# A helical minibinder against an Elizabethkingia outer membrane protein

The surface this binder covers is a largely hydrophobic stretch of beta strands and neighbouring loops. It belongs to an outer membrane protein beta-barrel domain-containing protein from Elizabethkingia. The binder has 66 residues, arranged as two helices joined by a loop. All structures and binding changes described here are computed, not measured.

Target sequence: MKYSALFSVFLLFGALYLTKAQFFDQTAIGVGYKYTGRNSLKLSFEYRTSTSSNQPYFNLGGGAIYTPVNGNSKILPEVHAYYNTVIFMYGVSASPYALEPNIGLSLFNAIWLTGGYAIPLNKEKYFRGATLGIQFNIAPVKASAFYDKFKTF

Starting binder: NDDDEDYKYVFKKNVKILSLALEFFDKFINAGDDEDEEVKEELEELATEIFKNASELEAFILEKNQ

A model of the two together, with the target as the first chain:
């Protein structure tokens, strides 16, 4: 009977909605710029592993890097894990072309300022050497737990 | 309580750090691969100032949350 299937779909969307609300408390969309001798734009999904204030946590994320290369635009997948203290960030990002250890600064976990070194993983050498990056993290809800809190309102 | 003054301090430090970092990025990107010792010295001074301010901010936040 179609009605039991419809009811099941409704329950699934209800469960997804509840999960989405809790999940969005710790998520953000990252929009960034990275320089590795060439300009790159980054779009990412970010997840903060702990909502505790002023304690270390991980930011786990991934997305796509857009970069013009040799007359053709390339869109490359990227994943990263950053360990955040209060202000300082340490971690690694990886794409098909490079492994990039990074250090950085986190401003309320809303803006990331990074410096790193791209280590090529293949002979294409699209990403090599010193990198600089800035990323803005946009949380989808006003009462997000993604941003660092200094004081309670 | 001093919460408003503490917030102002934290906010001002974050703005300072961002401003210094943007200056560092601008000088680094515009320098290219040049060997100019003056540019290297300027970048080192900016990096030192960024680290100093970030360390001060982190210490302040940790102290206030004990």
């Amino acid at each position: 009977m179609k009605y039991s299937a419809l009811f099941s779909v409704f329950l699934l969307f209800g469960a997804l909605y509840l999960t989405k609300a809790q999940f969005f408390d710790q998520t953000a969309i990252g929009v960034g710029y990275k320089y590795t001798g060439r300009n790159s734009l980054k779009l990412s999904f970010e997840y903060r592993t702990s909502t505790s204030s002023n304690q270390p946590y991980f930011n786990l994320g991934g997305g796509a890097i857009y970069t013009p290369v040799n007359g053709n635009s390339k869109i490359l997948p990227e994943v990263h894990a950053y360990y955040n203290t209060v202000i300082f960030m340490y971690g690694v990002s990886a794409s098909p072309y490079a492994l990039e250890p990074n250090i950085g600064l986190s401003l309320f976990n809303a803006i990331w300022l990074t410096g790193g070194y791209a280590i090529p993983l293949n002979k294409e050498k699209y990403f090599r050497g010193a990198t600089l990056g800035i990323q803005f993290n946009i949380a989808p809800v006003k009462a997000s737990a993604f941003y660092d809190k200094f004081k309670t309102f | 309580n001093d919460d408003d003054e503490d917030y102002k301090y934290v906010f001002k430090k974050n703005v300072k750090i961002l401003s210094l970092a943007l200056e560092f990025f601008d000088k680094f990107i515009n320098a290219g691969d040049d060997e100019d010792e003056e540019v290297k010295e300027e970048l080192e001074e900016l990096a030192t100032e960024i680290f100093k301010n970030a360390s001060e901010l982190e210490a302040f936040i940790l102290e206030k949350n004990q």

At the start, the binder's first helix runs from the target's Phe150 and Phe108 across Leu107 and Leu113 to Leu132 and Tyr35. The second helix covers the target's Leu105 and the stretch from Thr85 to Phe88, and ends near Phe150 and Asn54. Each step makes swaps in the binder and is compared with the running best, initially the starting design.

## 1. I50M/E58D

The I50M/E58D mutant should bind the target less avidly than the running best. Binder Glu58 hydrogen-bonds to the target's Thr85 and to the backbone of Val86 and Ile87, and packs against Val86, Ile87 and Phe88. Aspartate keeps only the Phe88 contact, probably because it is one carbon too short to reach the rest. At binder position 50, methionine loses isoleucine's light touch on target Leu105. The swaps are dropped.

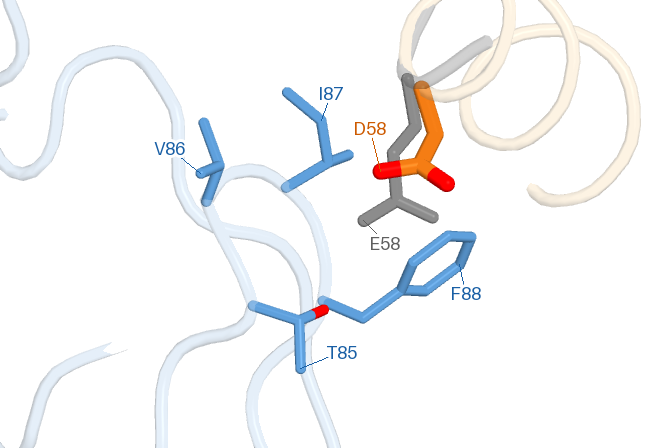
E58D beside target Thr85, Val86, Ile87 and Phe88, with the old side chain gray, the new one orange and the target's residues blue. Here and below, any dashes link polar atoms that lie close in one sampled model; the text counts only contacts that most of the models share.

## 2. F51M/E58L

If F51M/E58L is made, binding to the target is likely to be much poorer. The mutant cannot be placed reliably on the target, so we can reason only from the old contacts. Binder Phe51 lies against target Phe88, and methionine lacks its ring. Leucine at 58 cannot form any of glutamate's side-chain hydrogen bonds. Either change could contribute, and neither is kept.

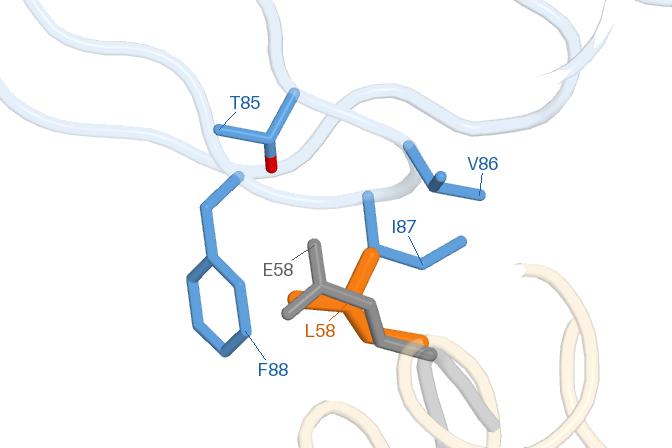
E58L laid onto the earlier design's pose, beside target Thr85, Val86, Ile87 and Phe88.

## 3. V10R/N14I

Summary for V10R/N14I: a large predicted setback. Binder Val10 sits against the target's Phe108 and Phe150, whereas arginine only grazes Phe150 and Thr152. A long, charged side chain seems a poor fit for this aromatic patch. Binder Ile14 meets target Phe108, as asparagine did. On the other helix, Glu58 loses its hydrogen bonds to the target backbone. The pair is discarded.

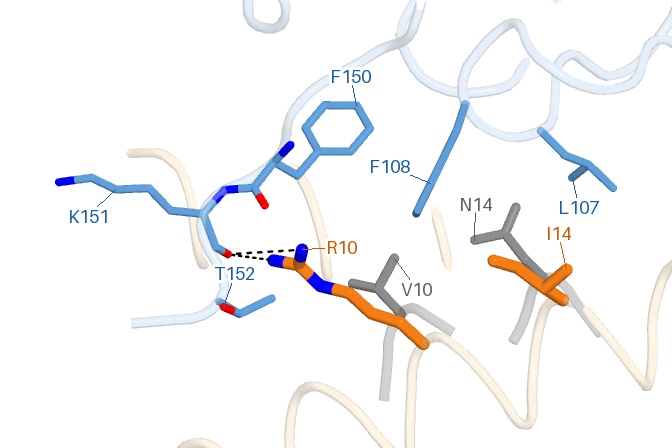
V10R/N14I with target Leu107, Phe108, Phe150, Lys151 and Thr152.

## 4. Y7V/A21K

The Y7V/A21K mutation is predicted to compromise affinity severely. No dependable model of the complex emerges. In the running best, binder Tyr7 only brushes target Phe150, while Ala21 rests on target Leu113. Lysine would bring both bulk and charge to that hydrophobic spot, making it the likelier cause, though the two swaps are not separated. Both are dropped.

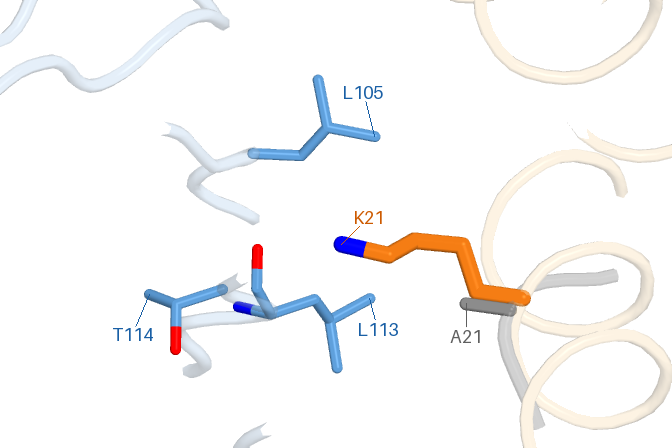
A21K near target Leu105, Leu113 and Thr114.

## 5. D6E/A54T

The D6E/A54T mutant should bind far less avidly than the running best. Its position on the target is uncertain. Binder Asp6 packs against target Phe150, and glutamate lengthens it without changing its charge. Binder Ala54 nestles against the target's Phe88 and Leu105, where threonine's branch and hydroxyl group may not fit. The running best is unchanged.

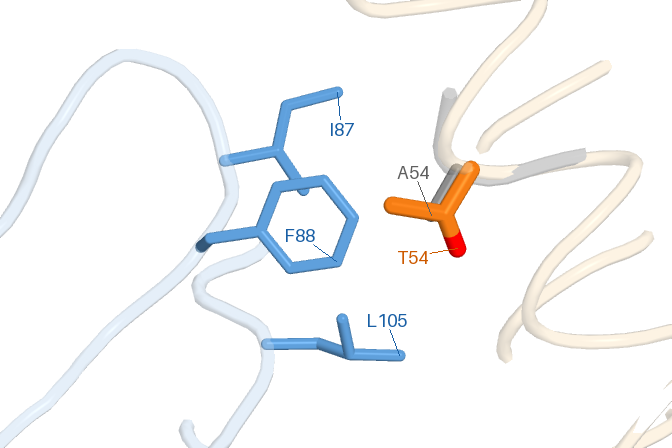
A54T near target Ile87, Phe88 and Leu105.

## 6. F51K/A54E

If F51K/A54E is made, binding is likely to be much poorer. Again the prediction settles on no trustworthy arrangement. Both original binder residues contact target Phe88, and Ala54 also meets Leu105. Burying charged groups against these nonpolar side chains would strip them of water, a cost that may explain the result. Neither swap is retained.

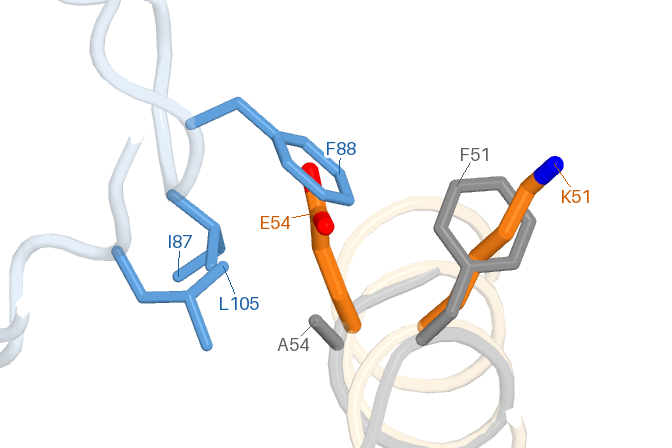
F51K/A54E laid onto the earlier design's pose, near target Ile87, Phe88 and Leu105.

## 7. F24Y/F25M

Summary for F24Y/F25M: a predicted improvement. Binder Tyr24 keeps phenylalanine's contact with target Leu132. At binder position 25, phenylalanine touches the target's Leu132 and Gly133, while methionine reaches Tyr33, Leu132 and Ile134. Its flexible chain may follow the strand surface better than a rigid ring, although the credit belongs to the pair. The gain comes even though binder Glu58 loses its hydrogen bonds to the target backbone, which suggests these are not essential. This mutant becomes the running best.

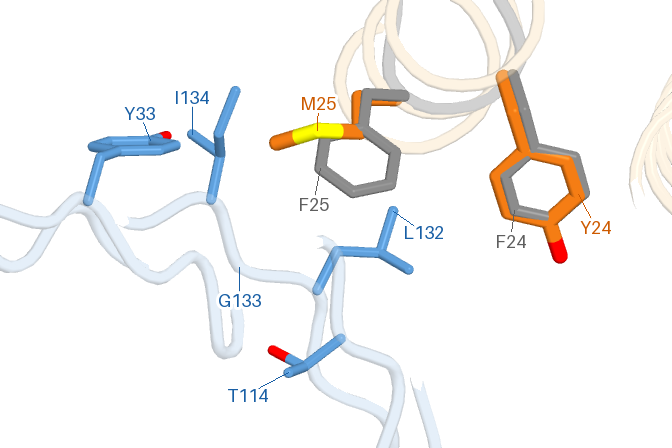
F24Y/F25M with target Tyr33, Thr114, Leu132, Gly133 and Ile134.

## 8. E35P/S55N

The E35P/S55N mutation is expected to boost affinity. The contacts do not explain why. Binder position 35, in the loop, makes no lasting contact with the target before or after, and Asn55 skims target Phe88 just as serine did. Proline might stiffen the loop between the helices, but that is conjecture. Both swaps are carried forward.

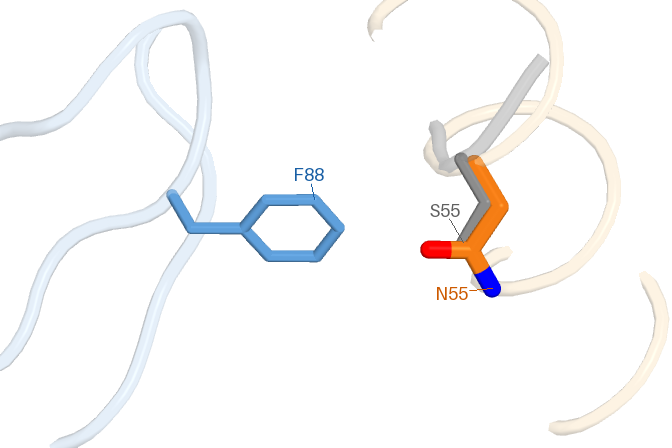
S55N beside target Phe88.

## 9. A54Q/L57M

The A54Q/L57M mutant should bind much less avidly than the running best. It finds no reliable placement on the target. Methionine stays hydrophobic where binder Leu57 packs against target Ile87, but glutamine is far larger than Ala54. Threonine, glutamate and glutamine at 54 have now each accompanied a large predicted loss. Each came with a second swap, yet together they suggest that the space by target Phe88 and Leu105 suits a small, nonpolar residue. The pair is dropped.

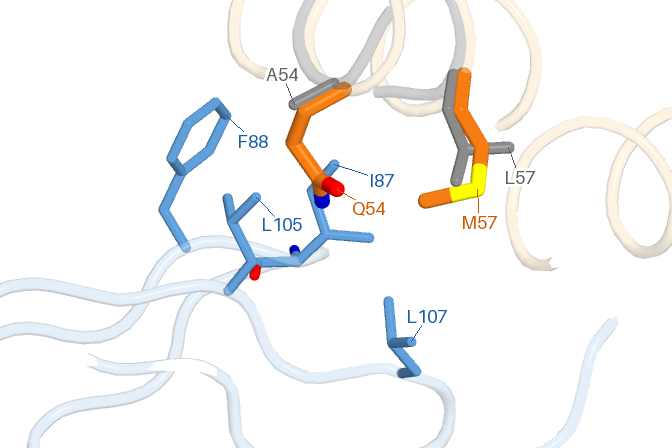
A54Q/L57M laid onto the earlier design's pose, near target Ile87, Phe88, Leu105 and Leu107.

## 10. D6S/L57G

If D6S/L57G is made, binding is likely to be poorer. In the running best, binder Asp6 packs against target Phe150 and forms a salt bridge with Lys151. Short, uncharged serine does neither. Glycine at binder position 57 leaves only a faint contact with target Ile87 and may also loosen the helix. Binder Leu18 and Phe60 lose their contacts with target Leu113 and Phe150, respectively. The swaps are not kept.

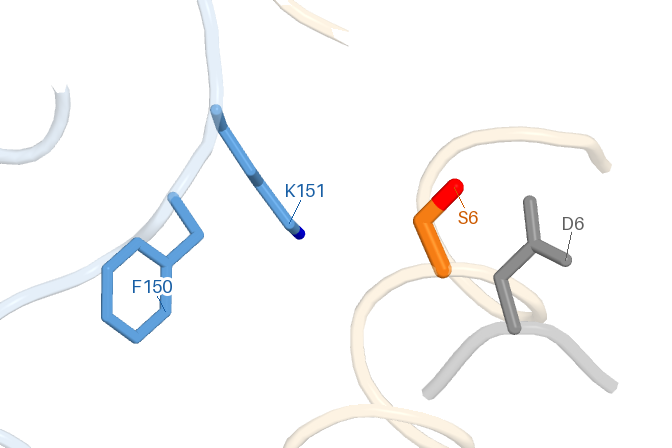
D6S near target Phe150 and Lys151.

## 11. V10L/I29M

Summary for V10L/I29M: a predicted setback. Binder Met29 packs against the target's Tyr33 and Tyr35, as isoleucine does. The visible change is at binder position 10, where leucine keeps target Phe108 but loses Phe150. Binder Asp6 and Phe60 also part from Phe150, so even a slightly larger hydrophobic residue may disturb the packing around that ring. The running best stands.

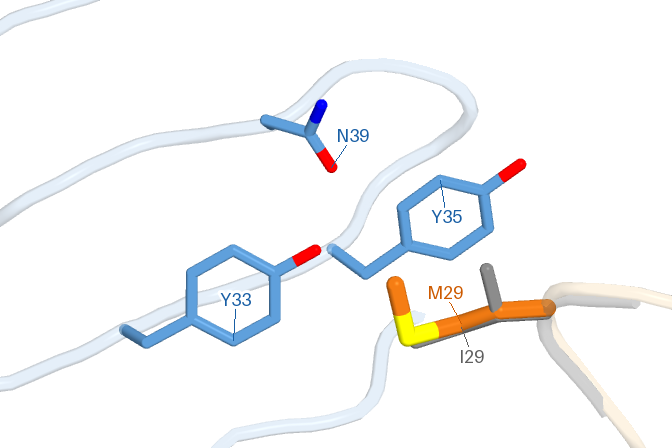
I29M with target Tyr33, Tyr35 and Asn39.

## 12. F51H/N65T

The F51H/N65T mutation is predicted to leave affinity about the same. Binder His51 gives up the contact with target Phe88, and Thr65 still touches target Asn54 but lacks asparagine's hydrogen bond. Binder Asp6, Val10 and Phe60 lose target Phe150, while Val10 picks up Phe153. These losses do not readily explain a neutral result, and they warn us that not every modelled contact is needed. The swaps are not adopted.

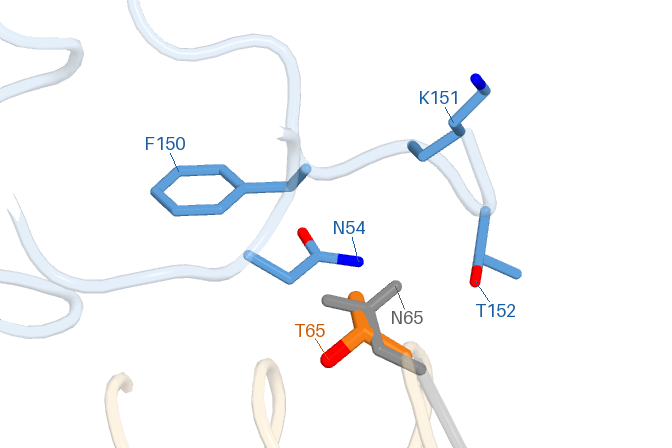
N65T near target Asn54, Phe150, Lys151 and Thr152.

## 13. L18K/L22F

The L18K/L22F mutant should bind far less avidly than the running best. Binder Leu18 lies against the target's Leu107, Ile111 and Leu113. Lysine only grazes the first two, and its charge is presumably unwelcome in this aliphatic cluster. Binder Phe22 packs more fully against target Ile134 than leucine does, but any benefit is outweighed. Both swaps are dropped.

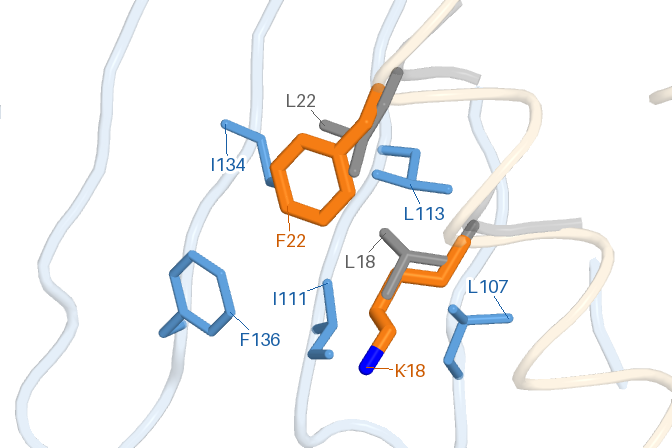
L18K/L22F with target Leu107, Ile111, Leu113, Ile134 and Phe136.

## 14. L57G/K64Y

If L57G/K64Y is made, binding is likely to be much poorer. As in step 10, binder Gly57 scarcely reaches target Ile87, and Leu18 loses target Leu113. The repeat suggests that Leu57 helps seat the binder. At binder position 64, lysine packs against target Phe150, whereas tyrosine lies against Lys151, and Asp6 loses Phe150 too. That shift may add to the cost. The pair is discarded.

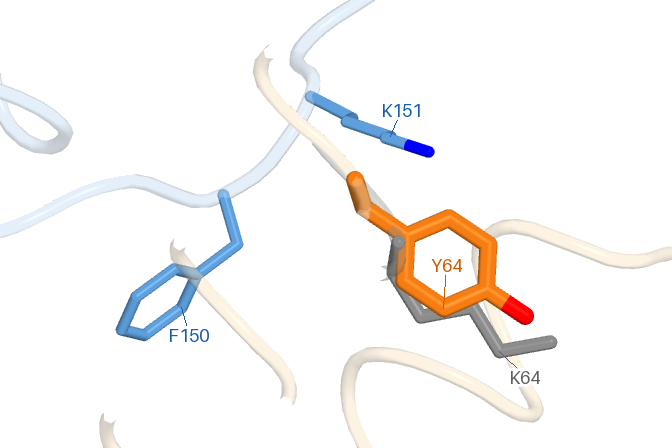
K64Y near target Phe150 and Lys151.

## 15. D3E/I17T

Summary for D3E/I17T: a predicted setback. Binder Asp3 forms a salt bridge with target Lys151. Glutamate makes no persistent contact despite having the same charge, so geometry appears to matter. Binder Thr17, like isoleucine, only skims the target's Leu105, Leu107 and Leu113, but it is more polar, and neighbouring Leu18 loses Leu107. Neither swap is kept.

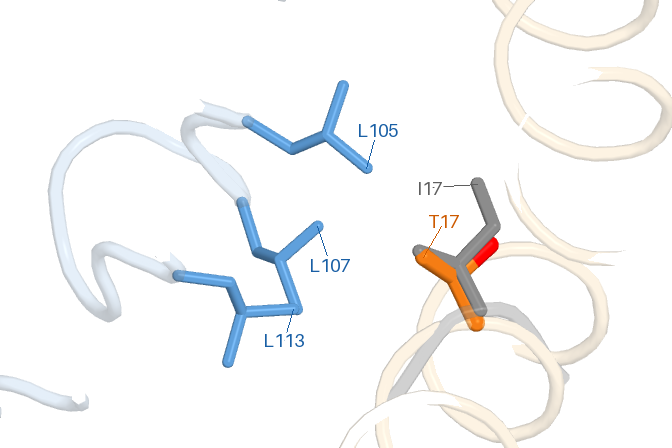
I17T near target Leu105, Leu107 and Leu113.

## 16. N14T/D33G

The N14T/D33G mutation is expected to boost affinity. Binder Asn14 contacts the target's Leu107 and Phe108, while threonine keeps only Leu107. Binder Ile61 gains Phe108, and Leu18 loses Leu107. In the binder's loop, Asp33 has no stable contact, whereas glycine lightly touches target Tyr35. Glycine's flexibility may let the loop settle closer, but the contacts give no clear cause. Both swaps are carried forward.

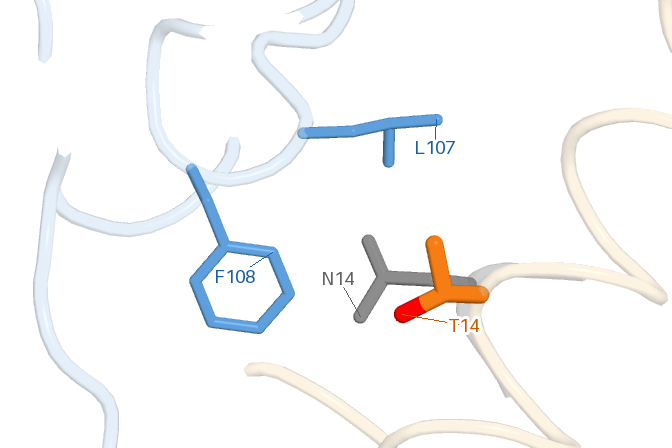
N14T beside target Leu107 and Phe108.

## The resulting design

The best design overall comes from step 16 and carries N14T/F24Y/F25M/D33G/E35P/S55N. Its interface is modelled with confidence, and it is predicted to bind far better than the starting design.

Final binder: NDDDEDYKYVFKKTVKILSLALEYMDKFINAGGDPDEEVKEELEELATEIFKNANELEAFILEKNQ

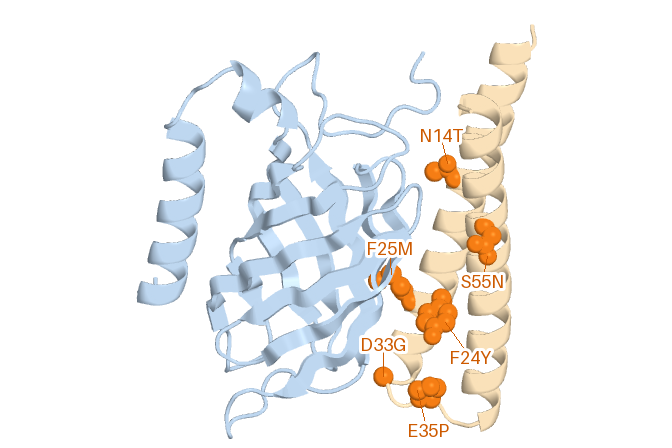
The whole final complex, with the target pale blue, the binder pale orange and the side chains that differ from the start as orange spheres.

## What this target wants

The predictions favor closely fitted hydrophobic side chains along both helices, though paired swaps make each single preference an inference. On the first helix, that means Val10 against target Phe108 and Phe150, Leu18 against Ile111 and Leu113, and a small Ala21 against Leu113. Binder Tyr24, Met25, Phe28 and Ile29 cover the patch formed by target Tyr33, Tyr35, Leu132 and Ile134. On the second helix, they favor alanine at 54 against target Phe88 and Leu105, and leucine at 57 against Ile87. Binder Phe51 and Asn65 appear more tolerant of change.

The favored polar contacts depend on reach: aspartates at binder positions 3 and 6 pair with target Lys151, and glutamate at 58 hydrogen-bonds to target Thr85. Proline and glycine in the binder's loop both accompany predicted gains.

The predictions disfavor charge at binder positions 10, 18, 21 and 54, larger side chains at 10, 21 and 54, glycine at 57, and a shorter or nonpolar residue at 58.